The target was ubiquitin-related modifier 1 homolog.

Target sequence: MGSKETPDLKIILEFGAGAELLFGNIKKRQLSLNGAQKWTIAELLKWMHANILTERAELFIQGDTVRPGILVLINDTDWELLGELEYELQPNDNVLFISTLHGG

Starting binder sequence: NEEEEAEEDEEEERLREKIYRVVAKRIYRRFRKQGIPPGNPPKIMKMVRMFAAKYHVPAEELWKYFRKLLRRKREALRAQ

Here is the predicted structure of the unmutated complex.
């Protein structure tokens, strides 16, 4: 069933309008996620919190979602139209996080 | 390097346009869902100001994009 080699799920993270400051000033990075796992945006946020968000996490994550004022675009579409935390990532998805906070 | 600066300026402008577009469309969806009647400018402007504050964008610019969106919706209705 899933016992053979499962390819990694490759996605692109982008950050804009100051959000990149929370991720080492990297505006665009490719991720290879464990392809044997189902990845929703909710799981992606947990992974990002644990693996690449090392400072001032409260400026990006509040509770189990993004902080208010952060926009999330999936392939240029507002995630609000795609199920937000429940959206299941697909190969080569582009996920853009835009911080609209002042100073960033 | 002037070429790198020009490319960054264009990228920033595209990002700014995305912000206004997305936020304006969110306002429109809230307006439609809540049933705010056309011709009630104070309630519309209150919503525009609320969203401008939430997303830290100038309310005047957000209002410009929202009016453009409304014009497109009006034109689409006429084409029916």
């Amino acid at each position: 069933m899933g016992s053979k080699e499962t390819p990694d799920l490759k996605i692109i993270l982008e950050f804009g309008a100051g959000a990149e400051l929370l991720f080492g000033n990297i505006k665009k990075r490719q991720l290879s996620l464990n392809g044997a796992q189902k990845w929703t945006i909710a799981e992606l946020l947990k992974w990002m919190h644990a693996n690449i968000l090392t400072e001032r996490a409260e400026l990006f994550i509040q509770g189990d979602t993004v902080r208010p004022g952060i926009l999330v675009l999936i392939n240029d579409t507002d995630w609000e139209l795609l199920g937000e935390l429940e959206y299941e990532l697909q190969p080569n998805d582009n996920v853009l996080f835009i911080s609209t906070l002042h100073g960033g | 390097n002037e070429e790198e600066e020009a490319e960054e300026d264009e990228e920033e402008e595209r990002l700014r346009e995305k912000i206004y577009r997305v936020v304006a469309k969110r306002i429109y969806r809230r307006f439609r869902k809540q049933g705010i009647p056309p011709g009630n400018p104070p309630k519309i402007m209150k919503m525009v100001r609320m969203f401008a504050a939430k997303y830290h964008v100038p309310a005047e610019e957000l209002w410009k994009y929202f009016r453009k969106l409304l014009r497109r919706k009006r034109e689409a209705l006429r084409a029916q």

All structures and outcomes here are computed predictions, not laboratory measurements.

## Mutant 1

The binder received phenylalanine in place of Lys54, glycine in place of His56, valine in place of Leu69 and alanine in place of Leu70. Lys54 had grazed target Gly69 and Thr100, His56 had rested against target Thr100 and Leu101, and neither leucine had made a lasting contact.

Predicted affinity was higher, and this mutant became the parent. Phe54 lay against target Pro68 and His102, with a backbone hydrogen bond to Gly103. Aromatic rings pair well with proline, which may explain the gain, although no substitution was tested alone.

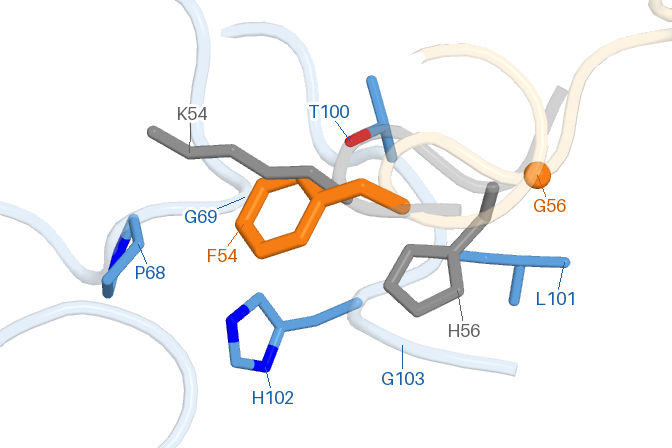
Phenylalanine in place of Lys54 and glycine in place of His56 near target Pro68, Leu101 and His102, with old side chains gray, new ones orange and target residues blue. Each close-up shows one of several predicted models, with close polar atoms joined by dashes; the discussion ignores those that don't recur across predictions.

## Mutant 2

Next came tryptophan in place of Glu8, methionine in place of Val23 and tyrosine in place of Phe54. Glu8 had brushed target Lys27 and Val23 target Leu71, while Phe54 had held target Pro68, His102 and Gly103.

Predicted affinity was lower, so the parent stayed. Met23 reached target Thr100, but Tyr54 kept only Pro68, and binder Arg21 lost its salt bridge to target Asp76. The added hydroxyl may have fitted poorly.

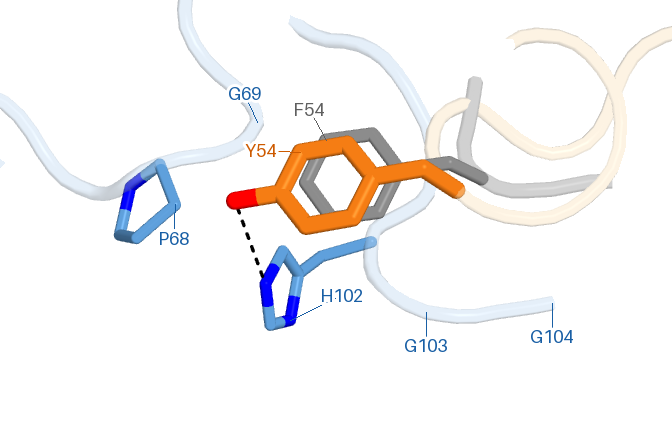
Tyrosine in place of Phe54, near target Pro68, His102 and Gly103.

## Mutant 3

This mutant carried threonine in place of Val22, histidine in place of Gly56, aspartate in place of Pro58 and methionine in place of Glu61. Val22 had touched target Leu71, Leu73 and Asp78, Gly56 had skimmed target Leu101, and the others had no stable partner.

With predicted affinity about the same, the parent was retained. Thr22 kept target Leu71 and Asp78, and His56 regained its original contacts. Restoring histidine at no apparent cost suggests that glycine had contributed little to the earlier gain.

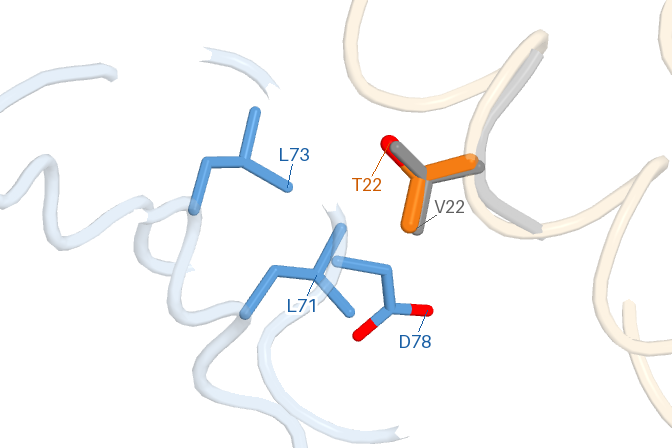
Threonine in place of Val22, beside target Leu71, Leu73 and Asp78.

## Mutant 4

The substitutions were methionine in place of Glu11, leucine in place of Phe54, asparagine in place of Tyr55 and glutamine in place of Gly56. On the target, Glu11 had paired with Lys27, the two rings had covered Pro68, His102, Leu71 and Thr100, and Gly56 had grazed Leu101.

Predicted affinity was far lower. Gln56 leaned on target Leu101, but Leu54 made no lasting contact and Asn55 scarcely reached the target. Losing both broad aromatic surfaces was the likely cause.

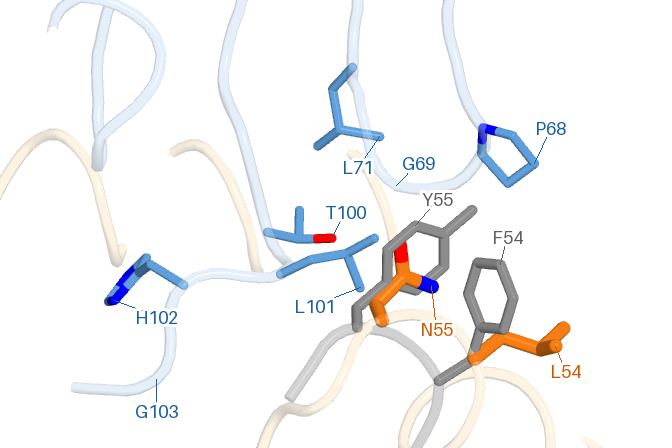
Leucine in place of Phe54 and asparagine in place of Tyr55, near target Pro68, Leu71 and Thr100.

## Mutant 5

The same parent took glutamine in place of Glu8, tryptophan in place of Arg21, glutamine in place of Arg26 and glutamate in place of Tyr55. Glu8 had brushed target Lys27, the arginines had formed salt bridges with target Asp76, Asp78 and Glu80, and Tyr55 had covered target Leu71 and Thr100.

The result was much lower predicted affinity. The binder could not be placed reliably, leaving its contacts unknown. Removing positive charge near acidic residues and putting negative charge against a leucine could both have hurt.

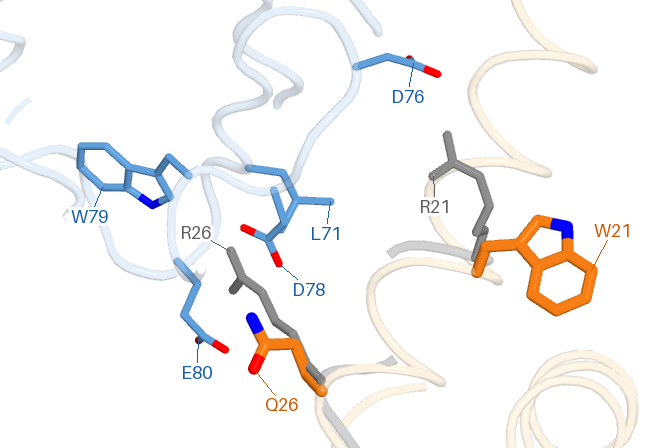
Glutamine in place of Arg26 and tryptophan in place of Arg21, drawn on the parent's pose near target Asp76, Asp78 and Glu80.

## Mutant 6

Here the binder had valine in place of Glu3, aspartate in place of Leu15, threonine in place of Arg21 and isoleucine in place of Val57. Only Leu15, against target Gly16 and Ile98, and Arg21, paired with target Asp76, had been steadily engaged.

Predicted affinity hardly moved, and the parent stood. Asp15 left target Ile98 but hydrogen-bonded to the backbone of target Ala17, while binder Lys18 spread onto target Leu96 and Ile98. Thr21 had no partner, so the Arg21 salt bridge seemed dispensable or easily offset.

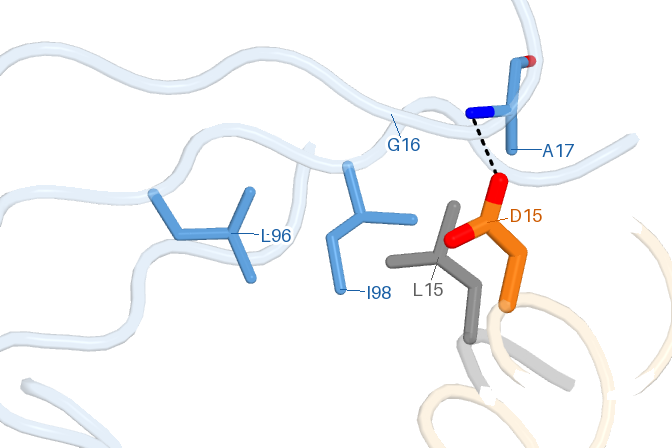
Aspartate in place of Leu15, near target Gly16, Ala17 and Ile98.

## Mutant 7

This mutant combined methionine in place of Lys18, proline in place of Arg21, leucine in place of Arg29 and phenylalanine in place of Gly56. Lys18 had touched target Leu73 and, like Arg21, paired with Asp76. Arg29 had bridged target Asp78 and Glu80, and Gly56 had skimmed target Leu101.

Predicted affinity came out far lower. Met18 met target Leu73 and Leu96, and Phe56 met target His102, but Leu29 only grazed target Leu81. The lost salt bridges may have been responsible, as may the proline, which interrupts a helix's backbone hydrogen bonding.

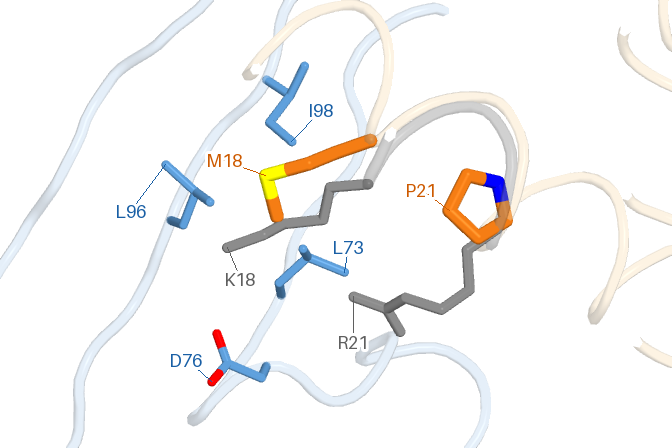
Methionine in place of Lys18 and proline in place of Arg21, near target Leu73, Asp76 and Leu96.

## Mutant 8

The parent was given valine in place of Arg26, lysine in place of Arg29 and threonine in place of Phe54. Both arginines had paired with target Asp78 and Glu80, and Phe54 had lain against target Pro68 and His102.

Predicted affinity was much lower, and no dependable binding arrangement emerged. Lysine keeps the charge but lacks arginine's broad hydrogen-bonding group, and probably could not compensate for weakening two separate parts of the interface.

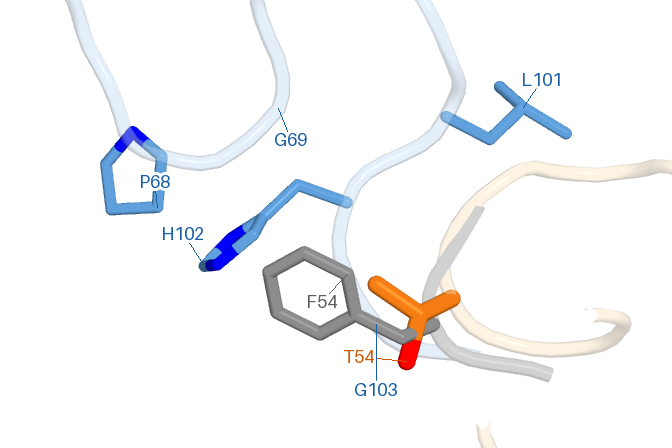
Threonine in place of Phe54, overlaid on the parent's pose near target Pro68 and His102.

## Mutant 9

The binder's first helix received arginine in place of Lys18, phenylalanine in place of Ile19, alanine in place of Val23 and glutamine in place of Arg30. Their target partners had been Leu73 and Asp76 for Lys18; Leu71, Ile98 and Thr100 for Ile19; Leu71, faintly, for Val23; and Glu80 for Arg30.

This gave far lower predicted affinity. The first three positions kept their partners, but Gln30 lost the salt bridge, binder Leu15 left target Ile98, and binder Arg21 left target Asp76. The missing charge may have mattered, or the bulkier Phe19 may have shifted the helix.

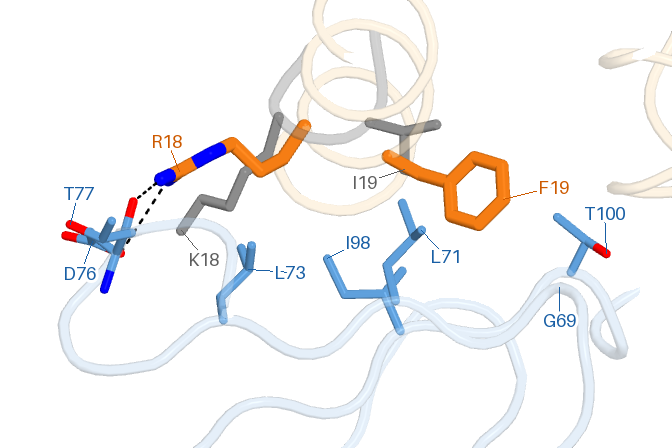
Phenylalanine in place of Ile19 and arginine in place of Lys18, near target Leu71, Asp76 and Ile98.

## Mutant 10

This mutant had isoleucine in place of Lys18, threonine in place of Val22 and glycine in place of Ala52. Lys18 had engaged target Leu73 and Asp76, Val22 had touched target Leu71, Leu73 and Asp78, and Ala52 had no lasting contact.

Predicted affinity was higher, and all three substitutions passed into the new parent. Ile18 settled against target Leu73 and Ile98, while Thr22 kept target Leu71 and Asp78. Binder Arg14 gained a salt bridge to target Glu14, and both bridges to target Asp76 disappeared. A branched, nonpolar side chain plausibly suited the hydrophobic strands better than lysine, though its effect was not isolated.

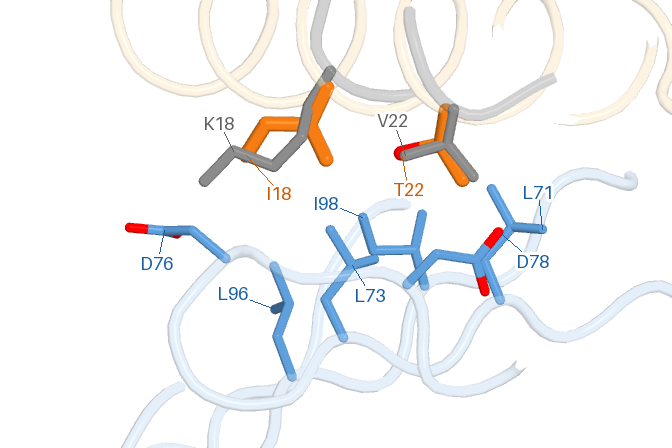
Isoleucine in place of Lys18 and threonine in place of Val22, near target Leu71, Leu73 and Ile98.

## Mutant 11

The new parent took glutamine in place of Val23, isoleucine in place of Arg26 and methionine in place of Arg29. Val23 had brushed target Leu71, and both arginines had bridged target Asp78 and Glu80.

Predicted affinity was far lower, with the binder's position uncertain. Nonpolar side chains cannot form salt bridges, so the acidic patch probably lost its main partners.

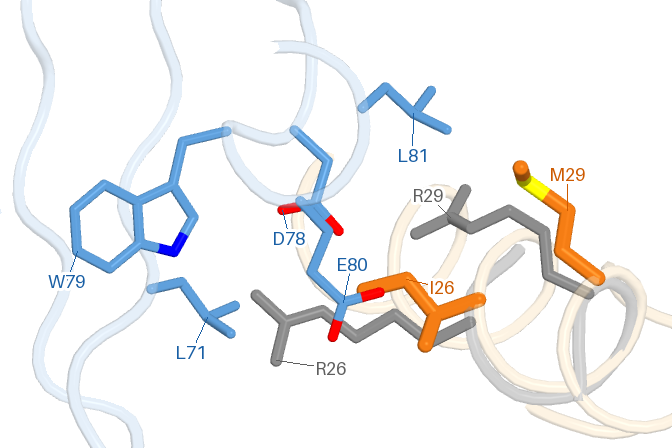
Isoleucine in place of Arg26 and methionine in place of Arg29, drawn on the parent's pose near target Asp78, Glu80 and Leu81.

## Mutant 12

The substitutions were valine in place of Ile27, aspartate in place of Gly39 and alanine in place of Arg74. None of the old residues had consistently touched the target.

Predicted affinity was essentially unchanged, and the parent was kept. The new residues also stayed off the target, which probably explains the tolerance, although binder Tyr55 lost contact with target Thr100.

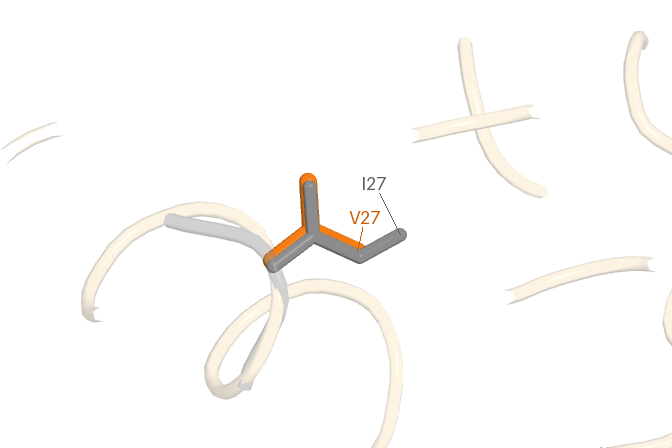
Valine in place of Ile27, with no target residue near enough to draw.

## Mutant 13

Next were glutamate in place of Leu15, leucine in place of Met47, glutamate in place of Arg49 and isoleucine in place of Glu61. Only Leu15 had regular target partners, Gly16 and Ile98.

Predicted affinity stayed about level, so nothing was carried forward. Glu15 kept both partners, adding a hydrogen bond to the backbone of target Ala17 and a salt bridge to target Lys27. The cost of shedding water, or the loss of binder Arg14's salt bridge, may have cancelled these gains.

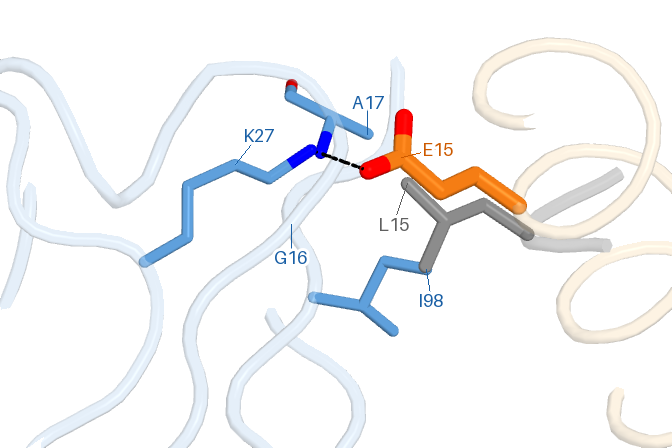
Glutamate in place of Leu15, near target Gly16, Ala17, Lys27 and Ile98.

## Mutant 14

This mutant carried phenylalanine in place of Ile18, glutamine in place of Arg26 and leucine in place of Arg30. Ile18 had rested on target Leu73 and Ile98. Both arginines had paired with target Glu80, and Arg26 also with target Asp78.

Much lower predicted affinity followed, without a trustworthy placement. The same had happened whenever Arg26 was replaced, suggesting that it was an anchor, although other substitutions always accompanied its loss.

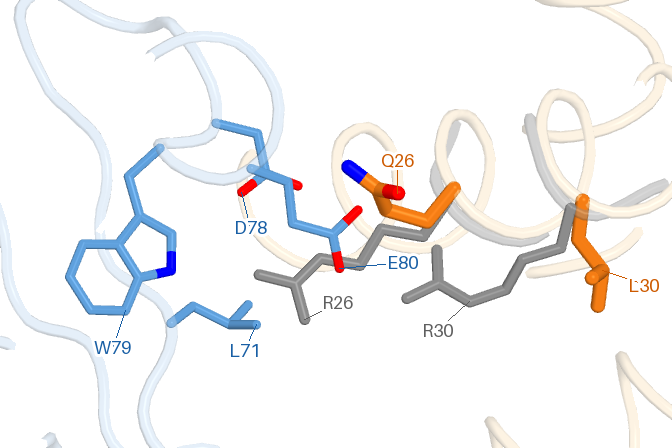
Glutamine in place of Arg26 and leucine in place of Arg30, overlaid on the parent's pose near target Asp78 and Glu80.

## Mutant 15

The binder received glutamine in place of both Arg14 and Arg29, leucine in place of Phe54 and tryptophan in place of Tyr55. The arginines had bridged target Glu14, Asp78 and Glu80, and the rings had covered target Pro68, Leu71 and Thr100.

Predicted affinity was far lower. Trp55 kept tyrosine's partners and added target Gly69, but Leu54 touched target Gly104 instead of Pro68, and the glutamines formed no salt bridges. Those losses probably outweighed anything the larger ring offered.

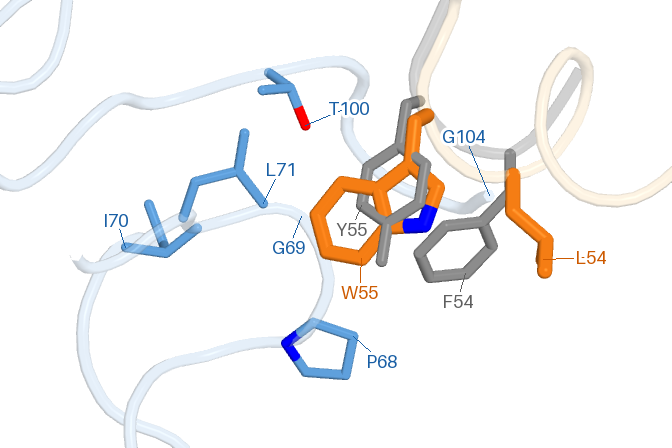
Tryptophan in place of Tyr55 and leucine in place of Phe54, near target Pro68, Leu71 and Gly104.

## Mutant 16

The parent was given glycine in place of Lys25, asparagine in place of Pro58 and alanine in place of Leu77, all at positions without lasting target contact.

There was no clear change in predicted affinity, and the parent remained. The replacements found no target partners either, presumably leaving the interface undisturbed.

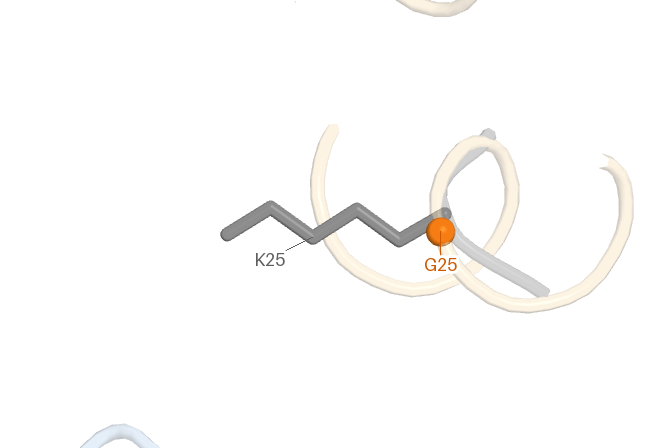
Glycine in place of Lys25, with no target residue close enough to show.

## What the predictions favored

The best design was mutant 10, with higher predicted affinity than the start and a confidently modelled interface. It added Ile18, Thr22 and Gly52 to the Phe54, Gly56, Val69 and Ala70 inherited from mutant 1.

Final binder sequence: NEEEEAEEDEEEERLREIIYRTVAKRIYRRFRKQGIPPGNPPKIMKMVRMFGAFYGVPAEELWKYFRKVARRKREALRAQ

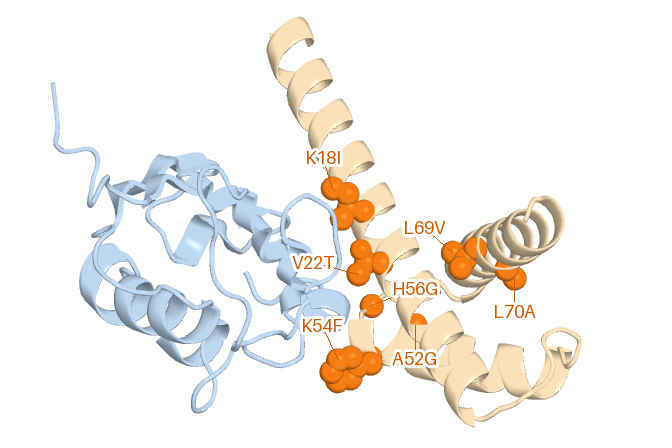
The final complex, with the target pale blue, the binder pale orange and side chains that differ from the start as orange spheres.

Because substitutions came in groups, each position's role is an inference. The predictions favored arginines at binder positions 26, 29 and 30, facing target Asp78 and Glu80. They also favored medium-sized nonpolar residues such as isoleucine at binder positions 18 and 19, over target Leu71, Leu73 and Ile98, with valine or threonine at binder position 22. On the second helix, they preferred Phe54 against target Pro68 and Tyr55 against target Leu71 and Thr100.

Binder position 15 tolerated acidic residues, and salt bridges to target Asp76 appeared optional. The predictions argued against removing the three arginines, especially Arg26, and against exchanging the aromatic pair for smaller side chains. More tentatively, they disfavored bulky rings at binder positions 18 and 19 and proline within the first helix.